Interviewer: A phenylalanine sits in a loop near the end of HicA, our target, and the starting nanobody rests against it. Here are the sequences.

Target: MNHSHRKVLHSLFAHPIPTNLHLHEVESVLRELGAEIGHSGHGRFTATLAGHHVSLHGGDHGLTRDEVAQVRKALEAAGIAPADFPA

Starting nanobody: QVKLQESGGGLVQPGGSLRLSCASSVPISSFFNMGWYRQAPGKQRELVAGIYLGGATNYADSVKGRFTISRDDAKNTVFLQMNSLTTEDTAVYYCNAVAFYGTTETEYWGQGTQVTVSS

Co-folded model of the target and the binder:
Amino acid sequence: MNHSHRKVLHSLFAHPIPTNLHLHEVESVLRELGAEIGHSGHGRFTATLAGHHVSLHGGDHGLTRDEVAQVRKALEAAGIAPADFPA
Amino acid sequence: QVKLQESGGGLVQPGGSLRLSCASSVPISSFFNMGWYRQAPGKQRELVAGIYLGGATNYADSVKGRFTISRDDAKNTVFLQMNSLTTEDTAVYYCNAVAFYGTTETEYWGQGTQVTVSS
């Protein structure tokens, strides 16, 4: 995982939740971890990581607080921590 | 029954190289991640390197730049290329794999292969 993606991973666990995480950055991190990615009409993003499902609104806007929490929960359930990929 | 078989260990001089292999009895695409751990005498087992299904890798600080983990899905094998070995790398090296069946995590271990770095 490159430094940019490591930074995105760490930001997903940041407090307070950042407002500048974009879907394409999160998608790249999830793909590198082996998530199964799906897309639906109107840019809806879906992912399955270690059996845990994520559904996000598509487009170029940043992830909402609830969307970051959803991704964080999936990462935690898959046993992924920021410490696994030191910045 | 999932089986992991390590090979490639042995005796090597400081500064030398070894390549470890971990062959799986099932497709390695069925694992969420695989990795190498090591345990030196009198020490706790520690992570050396990990590789995820999507290709992400992580390394212990002590091996960064010297060790490279890789996977060959066609051969059902994960490799650890170990360069610039020192006596501090002497340990039993274990292959590890993690699978999720639904949301249930299952962990698999190999029997270990000895690596000895000695002048």

Numbering runs sequentially along each chain, without an antibody scheme. How do the two meet?

Designer: The structures are predictions, and every binding outcome is inferred from them without any measurement. That phenylalanine is the target's F85, which the binder's CDR2 touches along with E32 and L33. CDR1 reaches the target's L49, A78 and I80, while CDR3 lies along A50, G51 and H52.

Interviewer: What happens with the binder substitutions A56->R + T103->N?

Designer: A56 in CDR2 hydrogen-bonds backbone to backbone with the target's E32 and packs against E32 and F85. T103 in CDR3 touches the target's G51 and H52. The variant is predicted to be strongly deleterious, with no reliable pose. Arginine may crowd alanine's space, but this pair cannot separate the effects.

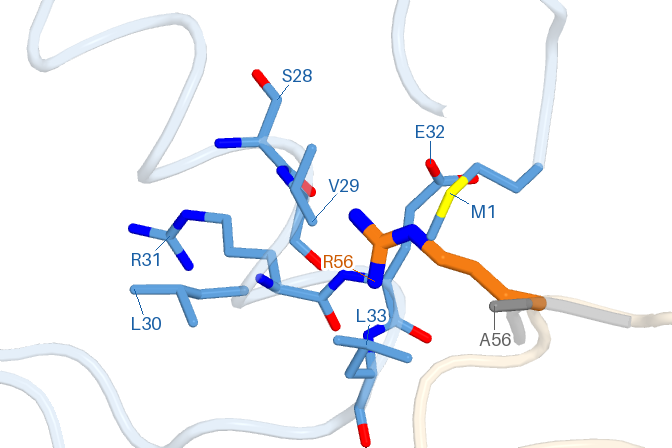
A56->R near target R31, E32 and L33, with the old side chain gray, the new one orange and target residues blue. Only one of the repeated predictions is pictured each time, with dashes for its possible hydrogen bonds; the discussion ignores those that don't recur across predictions.

Interviewer: And A99->E + E105->R?

Designer: Neither of these CDR3 residues touches the target consistently. The pair is computed to be favorable and becomes the working design. The new side chains also lack steady contacts, and the binder's L53 eases off the target's G34. The contacts don't explain the gain.

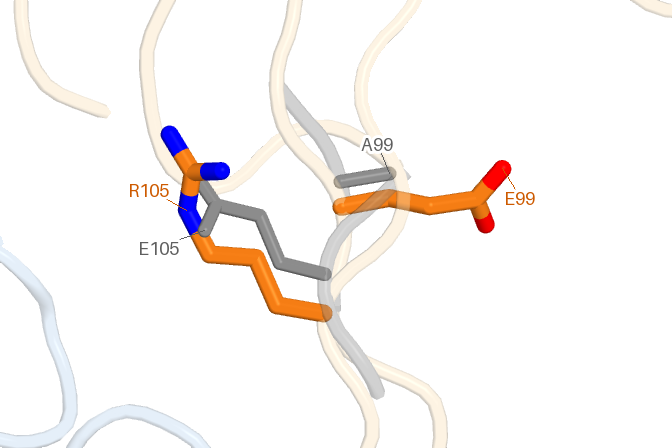
A99->E + E105->R, with no target residue near enough to draw.

Interviewer: How about Y52->D + G54->S in CDR2?

Designer: Y52 lies against the target's L33, I80 and F85, while G54 grazes R31 through G34. The modelled interface deteriorates sharply, leaving no dependable pose. Replacing an aromatic ring with a charge probably suits that hydrophobic patch badly, though serine may contribute.

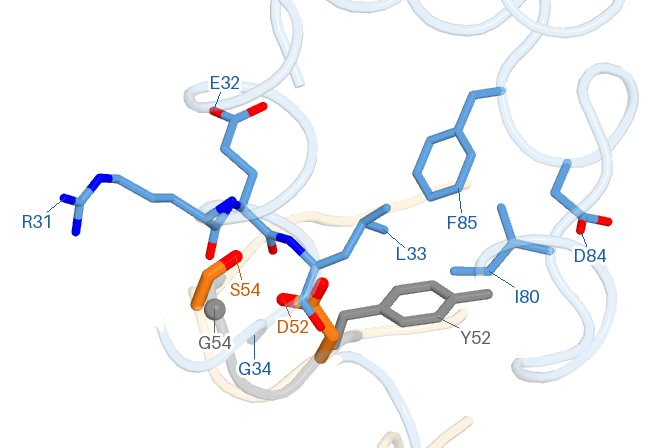
Y52->D + G54->S beside target E32, L33, I80 and F85.

Interviewer: What if the pair is L53->P + G54->S?

Designer: L53 only brushes the target's L33 and G34, and G54 skims the same stretch. This is a much poorer predicted binder, without a credible pose. Proline restricts the backbone and serine removes glycine's freedom, so either could distort CDR2.

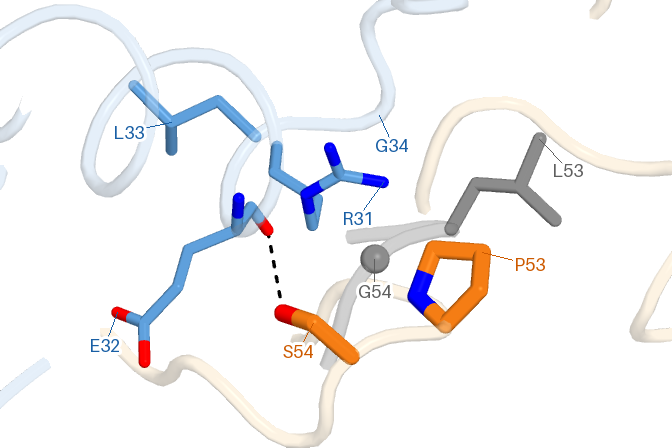
L53->P + G54->S alongside target R31, E32, L33 and G34.

Interviewer: What does N58->T do?

Designer: N58 in CDR2 hydrogen-bonds to the backbone of the target's D84 and packs against D84 and F85. The substitution is computed to be unfavorable. Threonine keeps the bond and the F85 contact but loses the packing on D84, perhaps because its shorter, branched side chain fits less closely.

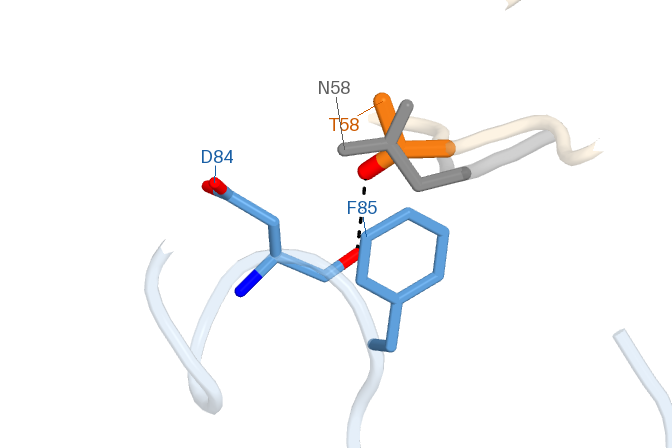
N58->T next to target D84 and F85.

Interviewer: And G55->R?

Designer: G55 in CDR2 makes a backbone hydrogen bond with the backbone of the target's E32. Here the modelled interface deteriorates. Arginine merely grazes E32, the bond disappears, and the binder's T103 leaves the target's G51. Opposite charges might look attractive, but this turn may need glycine's flexibility more.

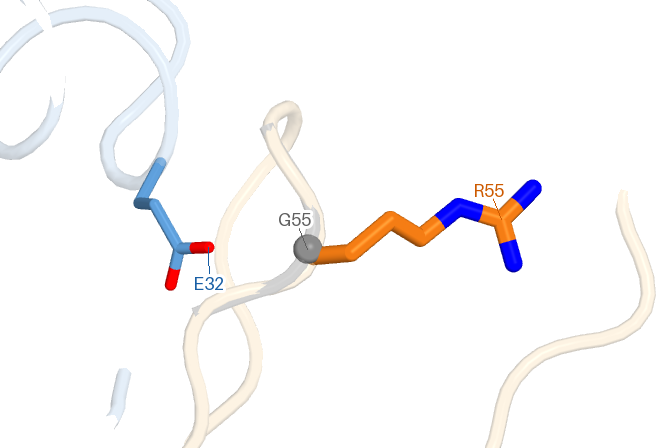
G55->R beside target E32.

Interviewer: Where does S30->R + V98->I lead?

Designer: Neither S30 in CDR1 nor V98 in CDR3 has a lasting target contact. Together the substitutions are predicted to be beneficial, and both join the working design. They still make no steady contact, but the binder's G102 gains a backbone hydrogen bond with the target's G51, while T103 leaves H52. CDR3 may settle differently, though neither substitution can be credited individually.

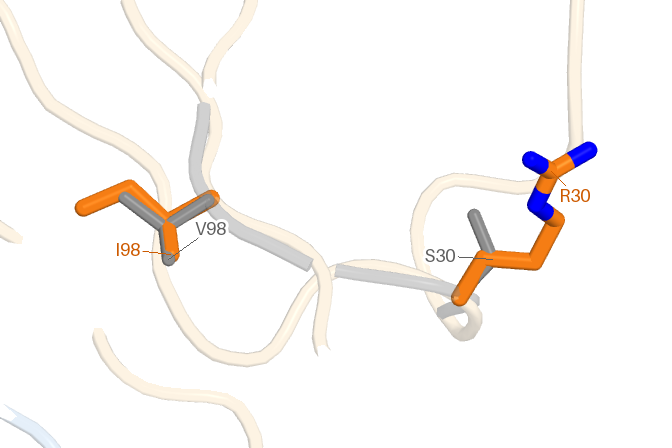
S30->R + V98->I, with no target residue within drawing range.

Interviewer: What about F100->Y?

Designer: F100 in CDR3 rests on the target's A50 and A78. Tyrosine gives a poorer predicted binder. It keeps the A50 contact and trades packing on A78 for a hydrogen bond to its backbone, while the binder's T103 regains the target's H52. The bond may not repay the cost of taking a hydroxyl out of water and losing nonpolar contact.

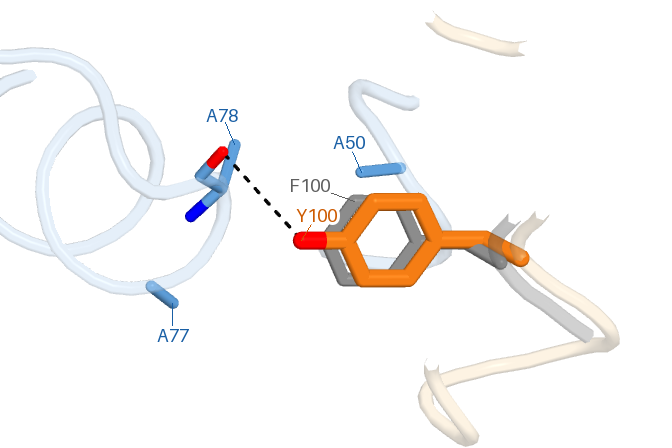
F100->Y near target A50, A77 and A78.

Interviewer: How does G55->R fare in the current working design?

Designer: G55 still has its backbone bond to the target's E32. The substitution is again computed to be unfavorable. This time the bond survives, and the binder's A56 also touches the target's M1. A broken bond therefore cannot explain both results, whereas a preference for glycine in this turn could.

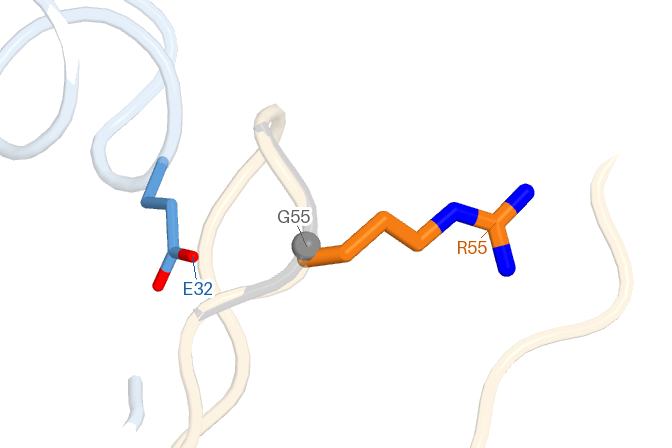
G55->R and the neighboring target residue E32.

Interviewer: What comes of F32->N + G102->Q?

Designer: The binder's F32, in CDR1, packs against the target's L49, A78 and I80, and G102 bonds to the backbone of G51. The pair is predicted to be severely deleterious, and no trustworthy pose emerges. Asparagine may be too polar for that patch, or glutamine may disturb CDR3.

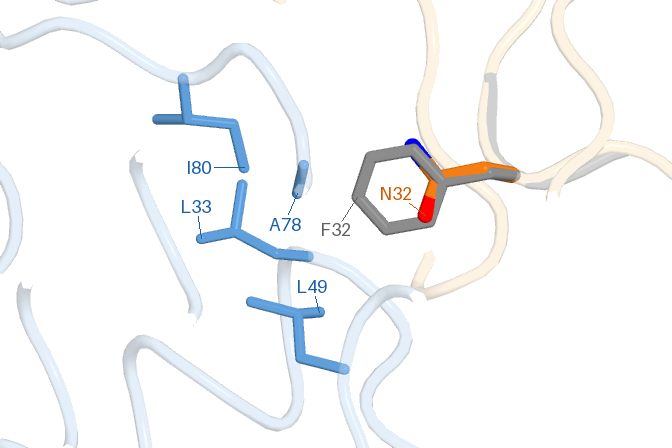
F32->N among target L33, L49, A78 and I80.

Interviewer: And F32->M + G54->Y?

Designer: The binder's F32 has those same nonpolar partners, and G54 lightly touches the target's R31 through G34. The modelled interface deteriorates greatly, with no settled pose. Methionine stays hydrophobic, so I suspect the large ring replacing glycine, but the pair doesn't isolate it.

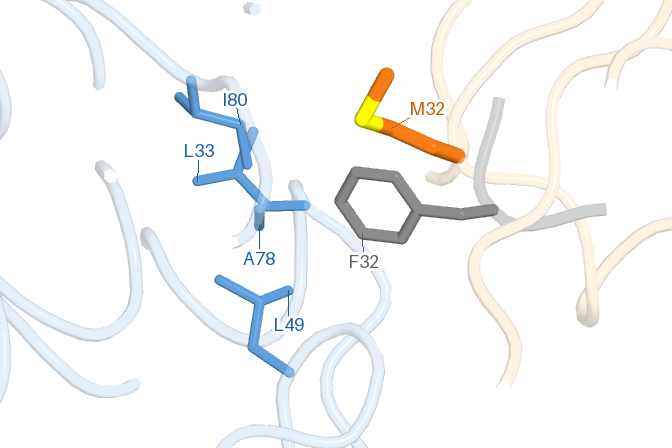
F32->M near target L33, L49, A78 and I80.

Interviewer: What does N58->T do in this background?

Designer: N58 still bonds to the target's D84 backbone and lies against D84 and F85. The variant is a poorer predicted binder, as before. Threonine again keeps the bond but gives up packing on D84, suggesting that shape matters beyond hydrogen bonding.

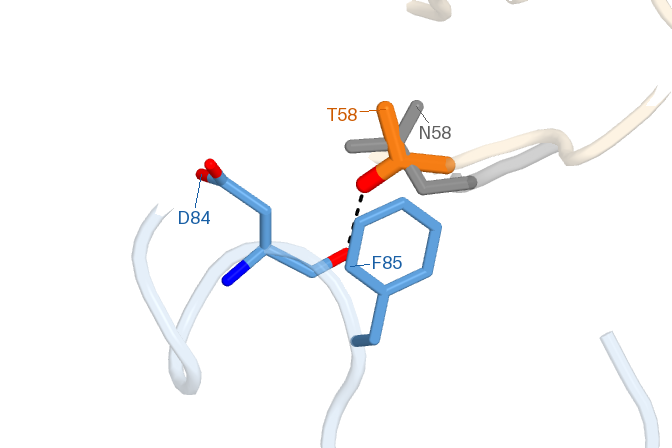
N58->T beside target D84 and F85.

Interviewer: How about Y52->I + N58->H?

Designer: The binder's Y52 covers the target's L33, I80 and F85, and N58 meets D84 and F85. This combination is computed to be highly unfavorable and yields no convincing pose. Isoleucine may lack the ring's reach, or histidine may be too bulky. Both residues normally touch F85, so the blame remains unassigned.

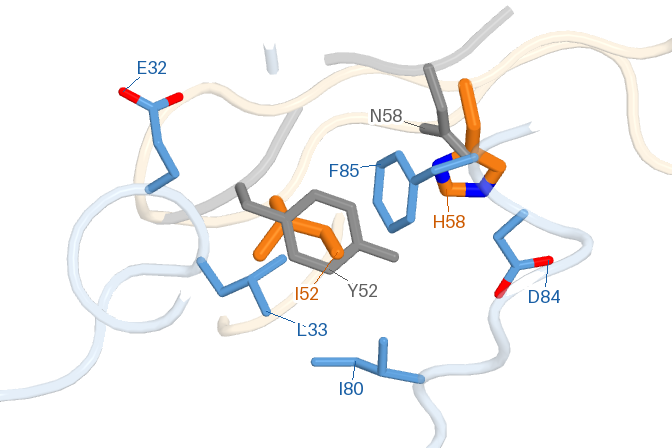
Y52->I + N58->H near target L33, I80, D84 and F85.

Interviewer: What about A56->R alone?

Designer: A56 sits against the target's E32 and F85, with its backbone bonded to E32. The substitution is predicted to be strongly deleterious, again without a reliable pose. Arginine is thus sufficient to disrupt the modelled complex, probably because there is room only for a small side chain.

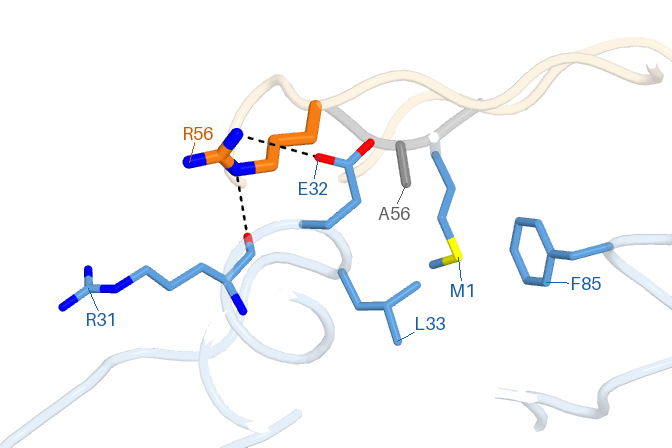
A56->R near target M1, E32, L33 and F85.

Interviewer: And F32->Y?

Designer: The binder's F32 nestles against the target's L49, A78 and I80. Tyrosine makes a far poorer predicted binder. It retains those contacts, and the binder's T103 regains the target's H52, so the contacts don't account for the loss. The hydroxyl may be unwelcome in such nonpolar surroundings.

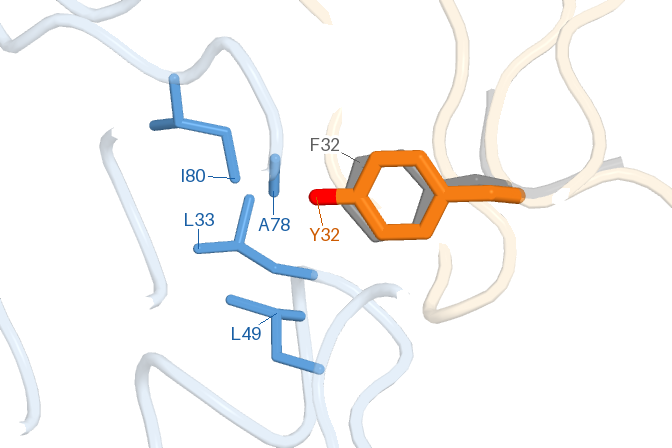
F32->Y among target L33, L49, A78 and I80.

Interviewer: What happens with F32->L?

Designer: Again we start from the binder's ring against the target's L49, A78 and I80. The modelled interface improves, and leucine enters the working design. It keeps L49, adds the target's G34 and gives up A78 and I80. A compact, nonpolar side chain may let the loops seat more comfortably.

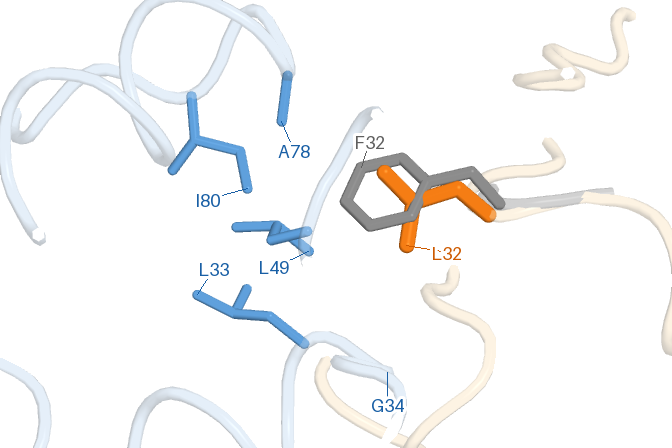
F32->L near target L33, G34, L49, A78 and I80.

Interviewer: Which design is best overall?

Designer: The one carrying S30->R + F32->L + V98->I + A99->E + E105->R. It is a far better predicted binder than the start, with a confidently modelled interface.

Final nanobody: QVKLQESGGGLVQPGGSLRLSCASSVPISRFLNMGWYRQAPGKQRELVAGIYLGGATNYADSVKGRFTISRDDAKNTVFLQMNSLTTEDTAVYYCNAIEFYGTTRTEYWGQGTQVTVSS

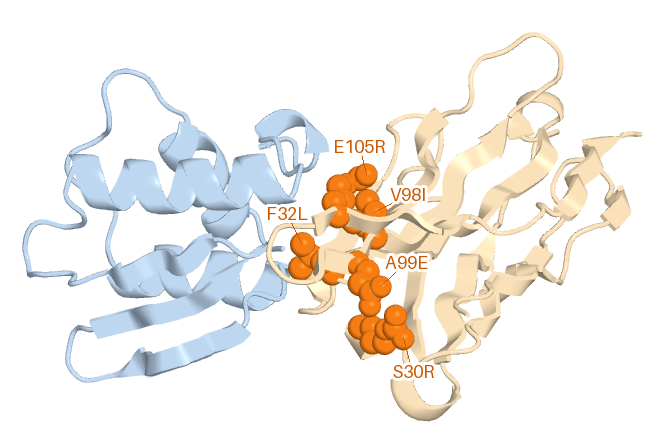
The whole final complex, with the target pale blue, the binder pale orange and side chains that differ from the start as orange spheres.

Interviewer: So what does this target want from a binder?

Designer: The predictions favor nonpolar packing supported by backbone hydrogen bonds. The binder's L32 meets the target's G34 and L49, and F100 covers A50 and A78. Y52 spans the target's L33, I80 and F85, although it is only ever replaced alongside another substitution. Binder position 55 favors glycine and position 56 a small side chain, with both backbones bonding to the target's E32. Asparagine is preferred to threonine at binder position 58, where it ends up packing on the target's F85 without the D84 bond. The binder's G102 and T103 hold the target's G51.

The predictions also favor keeping the paired substitutions outside the contact surface. They argue against arginine at binder positions 55 and 56 and tyrosine at 32 or 100, and, less certainly, against disturbing L53 and G54 in CDR2.